Target, an SgcJ/EcaC family oxidoreductase from an unclassified Bradyrhizobium (possibly one domain of the protein): MSDRTSAPEQLAHHAIGALLDDIKTAWAASDADRMAQAFAEDAIFVPFNGARLVGRAAIAEFHARPFATALQGSRLLVDLVDIRLLAETLYLVATSGGPALRGESTAPQATQSYIVRDLGDRWTILFFQNTPVRALPGASG

Starting design, an 84-residue minibinder: SRRRRRAGMSRSERKRDKREIKTRLIDLIMYYLGMPNDELEAIAKADDDGNLSPEQLEIILRAIDQFPPRQKRQVMKLLRELLE

Co-folded model of the target and the binder:
């Protein structure tokens, strides 16, 4: 047991874990509308390549087609890396992971950052950004 | 080790399967690009039974050139399956 974990911190870890589990469950069901419900109505979503989607409808629309084709039967593999309190009711969340396509046991890794709000009896994502893991262009010369 | 083939599939089933692989490939690429892409959309909609022209292949290769290695490998696996 870590002695640096306070009761409010334990509650945040649980609630954020449940939020991530909701996303993973919706992903596995190829249910874009359900997945988008984890996000605030006006959430900002930055997918892998840096476009900007605004709002639940845009997030759902973006995922609907790939969920029916490329991502059908896939599983979102997500590891929780860090949770930090930023201000009253606001948390920074970091994860790593990505989609394991059907028939595959691993997924290509990316880094995810979230701003999450505690609304009391509901937690919601205000901001999400997915960033690829790249080798630095590493000219040793 | 043996390379998987679609043994036992009819010609019509192979064509349908190739069209599906093309759709999956293009949609995965656009998912990683994070936005619509008119050239890729045109490739997905083309009535070519999944047979890419040299020009279409060039568009795909350019689109994925800067992908990180693991995502690029994932996409290349589908592309190789389509081209076999």

The site on the target includes a helical patch around Phe62, Arg65 and Pro66, followed by a loop bearing Thr69, Ala70 and Leu71. The binder's first helix lies against this patch. Its fourth helix and the loop before it face the target's Phe48, the stretch from Pro99 to Gln109, and Pro132 to Arg134.

All structures and binding outcomes here are computed, and none has been measured. Each candidate is built from and compared with the parent sequence, meaning the best design so far. Substitutions always refer to the binder.

## Candidate 1

Under R24K, L33S and K77R, predicted binding is much worse. In the parent, Arg24 of helix 1 rests on target Ala70 near the like-charged Arg102, Leu33 donates or accepts a backbone hydrogen bond at target Asn49, and Lys77 of helix 4 pairs with target Glu104. The substitutions preserve charge, yet the binder cannot be placed reliably, so the cause is unclear.

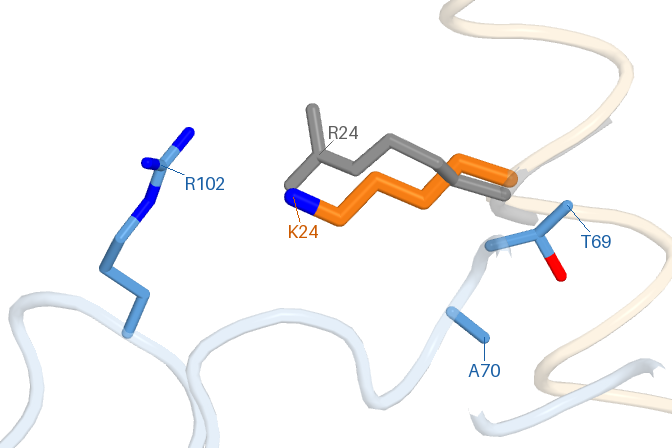
R24K near target Thr69, Ala70 and Arg102, with the old side chain gray, the new one orange and target residues blue. Only one of the repeated predictions is pictured each time, with dashes for its possible hydrogen bonds; some don't hold up in repeat predictions, and the text doesn't count them.

## Candidate 2

In terms of predicted binding, Y32E with L33V and P68R is a large step backward. No dependable complex emerges. Glutamate puts a charge where Tyr32 meets target Phe48, and valine is less suited to a helix than leucine. Arginine replaces a compact loop proline nestled against target Phe48, Pro132 and Arg134, where it may be crowded or repelled.

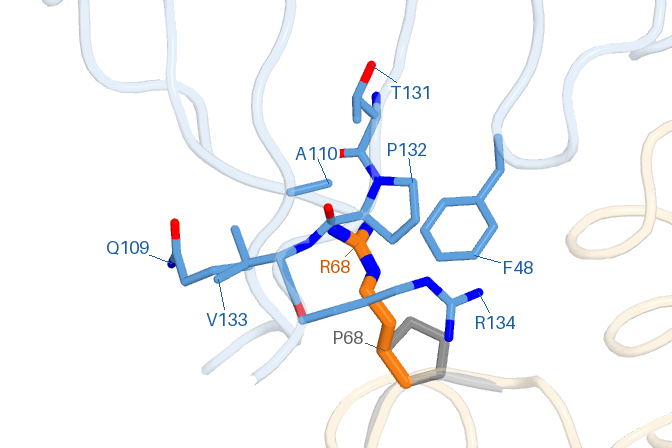
P68R laid onto the parent's pose, near target Phe48, Pro132 and Arg134.

## Candidate 3

The affinity of the Y32L, R70I variant is estimated to be far lower than the parent's. Its position on the target is uncertain. Leucine removes the aromatic ring facing target Phe48, and branched isoleucine may fit target Pro108 less well than the flexible Arg70 of helix 4.

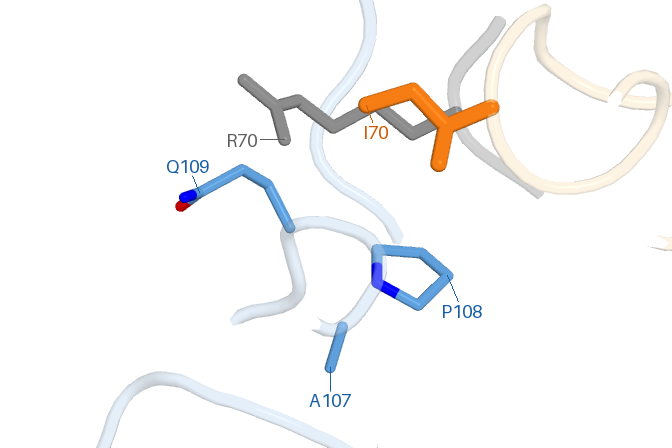
R70I beside target Ala107, Pro108 and Gln109.

## Candidate 4

If the binder acquires D27R, A44L and Q66K, the complex is expected to be much less stable. Asp27 of helix 1 forms a salt bridge with target Arg65 and a hydrogen bond with Thr69, so reversing its charge plausibly explains why no convincing pose remains. Leucine also adds bulk at position 44, beside the same arginine, while lysine adds positive charge where Gln66 makes a backbone hydrogen bond with target Arg134.

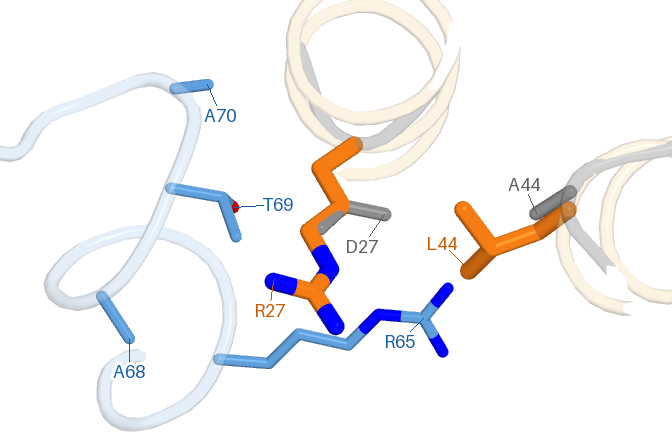
D27R and A44L laid onto the parent's pose, near target Arg65 and Thr69.

## Candidate 5

With R24K, G34L and Q71N, modelled binding is much worse. The binder finds no reliable placement. Gly34, in the loop after helix 1, grazes target Pro47, Asn49 and Phe62 and may leave no room for leucine. Asparagine shortens Gln71, which contacts target Phe48 and Pro108 and hydrogen bonds to the Gln109 backbone.

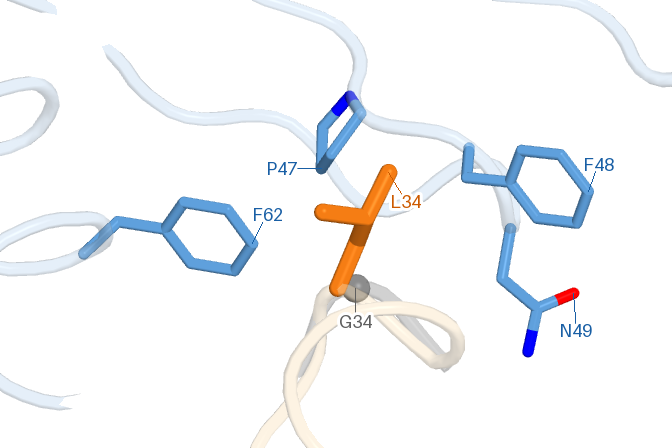
G34L laid onto the parent's pose, near target Pro47, Phe48, Asn49 and Phe62.

## Candidate 6

For predicted binding, D27F with Y31F is a major setback. The resulting pose is too uncertain to interpret. Tyr31 sits among target Trp27, Phe62, Pro66 and Leu71, and phenylalanine keeps its ring while dropping the hydroxyl. Position 27 changes more drastically, since phenylalanine can form neither the salt bridge to target Arg65 nor the hydrogen bond to Thr69.

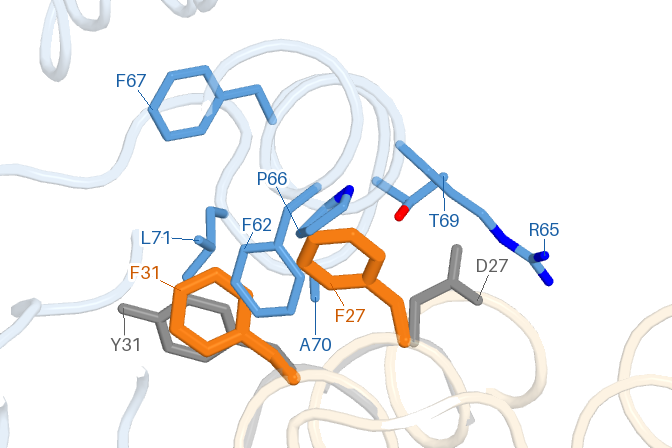
Y31F and D27F laid onto the parent's pose, near target Phe62, Arg65, Pro66, Thr69 and Leu71.

## Candidate 7

The variant carrying R24M, L28M and E41D has a lower estimated affinity than the parent. Met24 still touches target Ala70 and removes the like charge near Arg102. Met28 keeps leucine's contacts with target Ala70 and Leu101 and adds Leu71, while Asp41 in helix 2 retains the salt bridge to target Arg65. These contacts do not explain the decline.

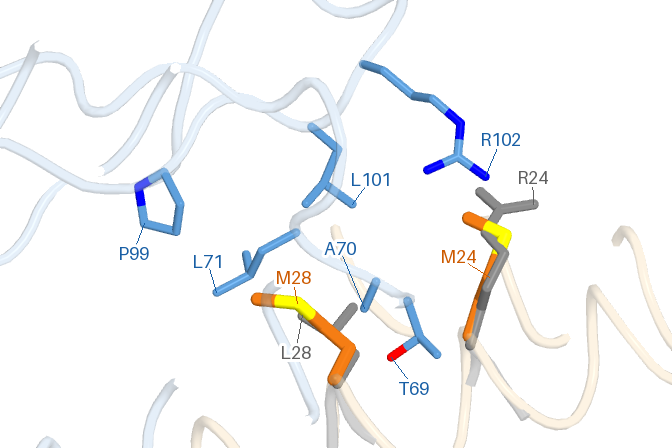
L28M and R24M near target Ala70, Leu71, Leu101 and Arg102.

## Candidate 8

Assuming the binder acquires F67L and R73Q, the complex is predicted to be much more stable. Loop residue Phe67 only brushes target Arg134, and neither Leu67 nor either residue at position 73 holds a lasting contact. The gains appear nearby: the binder's Arg70 now reaches target Gln109 and Val133, and Gln74 hydrogen bonds to target Glu104. The pair may act indirectly by letting helix 4 seat better. This candidate becomes the parent sequence.

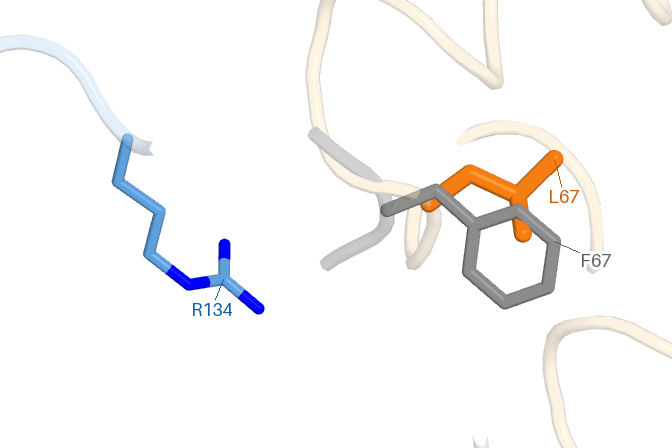
F67L beside target Arg134.

## Candidate 9

Under Y31E, E41Y and R70F, computed binding is far worse. No trustworthy pose results. Glutamate replaces the ring lying against target Phe62, Pro66 and Leu71, probably a costly place for a charge, and Tyr41 gives up the salt bridge to target Arg65. Any effect of phenylalanine at position 70, facing target Pro108, cannot be separated from these changes.

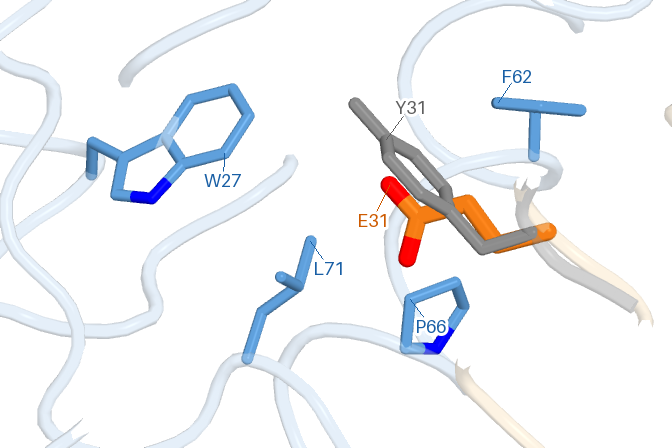
Y31E laid onto the parent's pose, near target Trp27, Phe62, Pro66 and Leu71.

## Candidate 10

In modelled binding, D27W with L28M and M35Y falls well behind the parent. The complex is poorly defined. Tryptophan removes the carboxylate that engages target Arg65 and Thr69, which seems the likeliest cause. Met28 is a milder change beside target Ala70 and Leu101, and loop residue Met35 has only a glancing contact with target Asn49 to lose.

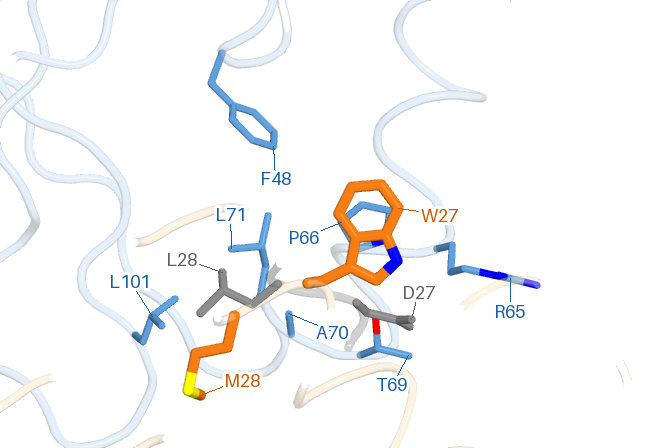
D27W and L28M near target Arg65, Thr69, Ala70 and Leu101.

## Candidate 11

The affinity of the R24Y, L33Q, Q74W variant is estimated to be far below the parent's. Gln74 of helix 4 lies against target Leu101 and Pro108 and hydrogen bonds to Glu104 and the Pro99 backbone. A bulky indole is unlikely to reproduce that arrangement. With no reliable pose, however, the changes facing target Ala70 and Asn49, at binder positions 24 and 33, remain possible contributors.

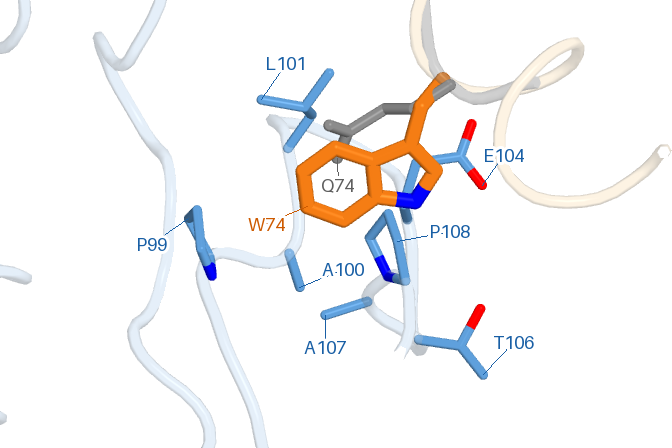
Q74W near target Pro99, Leu101, Glu104 and Pro108.

## Candidate 12

If the binder takes on N37R, P68A and R70F, the complex is expected to be more stable. Phe70 keeps contact with target Pro108 and Gln109 and trades Val133 for Phe48 and Pro132, ring-shaped side chains that suit an aromatic partner. Ala68 stays against target Pro132 and Arg134 but leaves Phe48, perhaps making room. Position 37 makes no sustained contact before or after.

Elsewhere, Tyr31 gains target Phe48, Tyr32 gains Pro99, and Gln66 regains its backbone hydrogen bond to Arg134. Leu28 loses target Leu101, and Gln71 loses Phe48 and Pro108. No substitution can be credited alone, but R70F was evidently not bound to fail in candidate 9. All three carry forward into the new parent sequence.

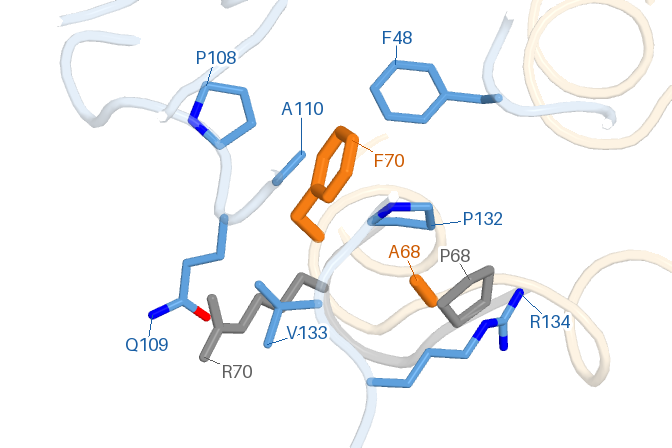
R70F and P68A near target Phe48, Pro108, Gln109, Pro132 and Arg134.

## Candidate 13

Under D27Q and E41L, predicted binding is worse. Gln27 still rests on target Arg65 and Thr69 but forms neither the salt bridge nor the hydrogen bond, and Leu41 loses its hold on Arg65. Arg24 also slips from target Ala70, and Tyr32 from Pro99. Since the packing at position 27 survives, the result suggests that negative charge around target Arg65 matters in its own right.

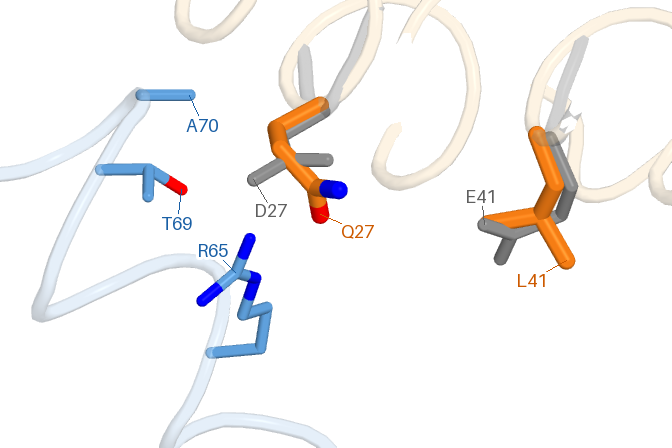
D27Q and E41L near target Arg65, Thr69 and Ala70.

## Candidate 14

In terms of computed binding, Y31V with F70K is a large step backward. The binder no longer settles convincingly on the target. Valine is probably too short to span target Phe48, Phe62, Pro66 and Leu71 as Tyr31 does, and lysine removes the ring lying against target Phe48, Pro108 and Pro132.

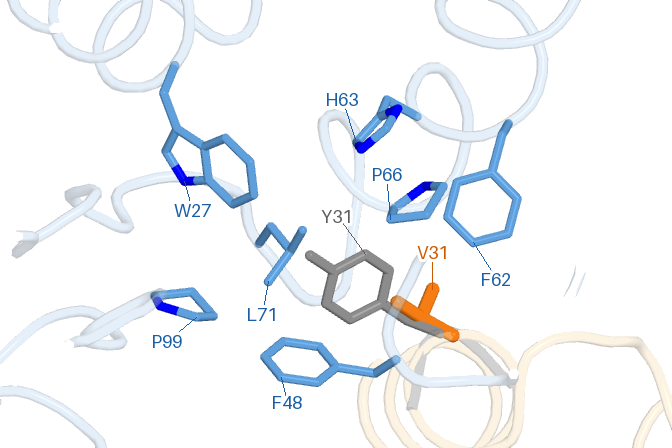
Y31V laid onto the parent's pose, near target Phe48, Phe62, Pro66 and Leu71.

## Candidate 15

The R24K, L33S variant's affinity is estimated to be lower than the parent's. Lys24 keeps target Ala70 but lacks arginine's contact with Thr69, while Ser33, like leucine, only skims target Asn49. The lost contact or serine's weaker helix preference could be responsible. The drop is milder than in candidate 1, but that had a different parent as well as K77R.

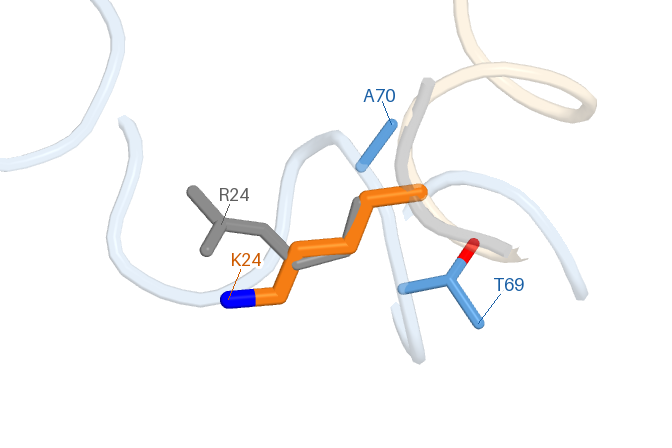
R24K beside target Thr69 and Ala70.

## Candidate 16

Assuming the binder acquires Y31E, Y32M and F70H, the complex is predicted to be far less stable. The binder shifts to another pose, in which none of the new residues keeps a persistent target contact. Tyr31, Tyr32 and Phe70 all touch target Phe48 in the parent, so replacing them together probably dismantles the hydrophobic center of the interface.

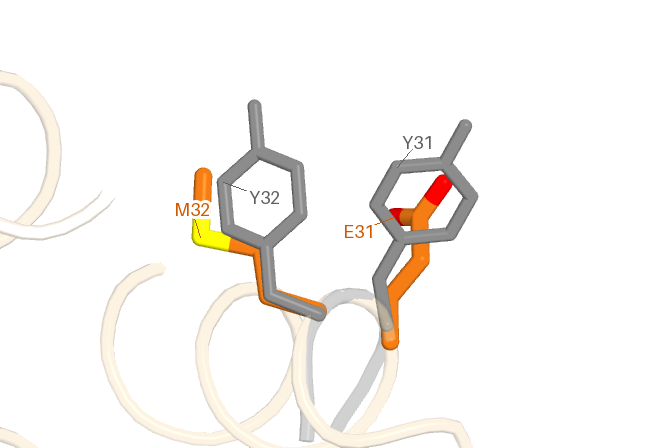
Y31E and Y32M with the parent laid onto the new pose, where no target residue is close enough to be drawn.

## Candidate 17

With D27H, Y32W and Q74R, modelled binding is much worse. No well-defined complex forms. Histidine removes the negative charge facing target Arg65, and tryptophan enlarges the ring against target Phe48 and Pro99. Arginine could in principle pair with target Glu104, but may be too long to keep Gln74's hydrogen bond to the Pro99 backbone.

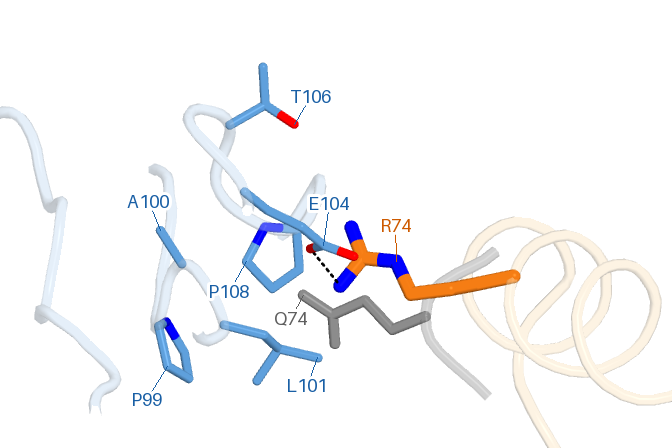
Q74R near target Pro99, Leu101 and Glu104.

## Final design and what the target wants

Candidate 12 is the best design overall. It carries N37R, F67L, P68A, R70F and R73Q, has a confidently modelled interface, and is predicted to bind far better than the starting design.

Final sequence: SRRRRRAGMSRSERKRDKREIKTRLIDLIMYYLGMPRDELEAIAKADDDGNLSPEQLEIILRAIDQLAPFQKQQVMKLLRELLE

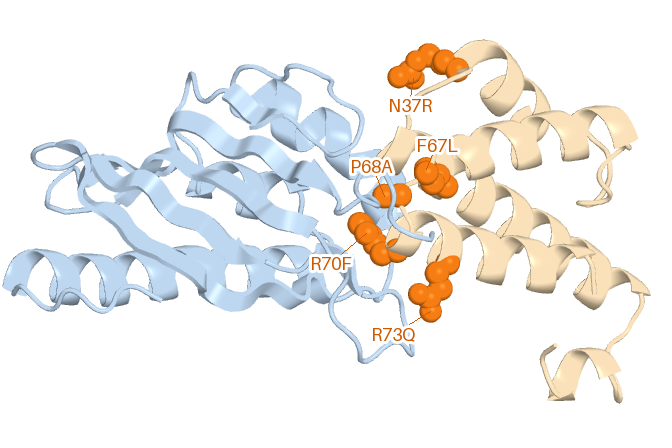
The final complex, with the target pale blue, the binder pale orange and side chains that differ from the start as orange spheres.

Because every candidate combines substitutions, preferences at single positions are inferences. The predictions favor an aromatic cluster around target Phe48: Tyr31 extending to Phe62, Pro66 and Leu71, Tyr32 to Pro99, and Phe70 to Pro108 and Pro132, with a small Ala68 alongside. They also favor Asp27 and Glu41 as acidic partners for target Arg65, and Gln74 for hydrogen bonds to target Glu104 and the Pro99 backbone. Arg24 and Leu28 support the edge at target Ala70. Leu67 and Gln73 are worth keeping as a pair, since they bring the largest predicted gain without lasting contacts of their own.

The predictions argue against neutralizing or reversing the charges facing target Arg65, putting charged or small side chains in place of Tyr31 or Tyr32, and enlarging Gln74. Even conservative changes such as R24K, Y31F and E41D appear only in candidates with weaker predicted binding, so similar chemistry cannot be assumed to be enough at this site.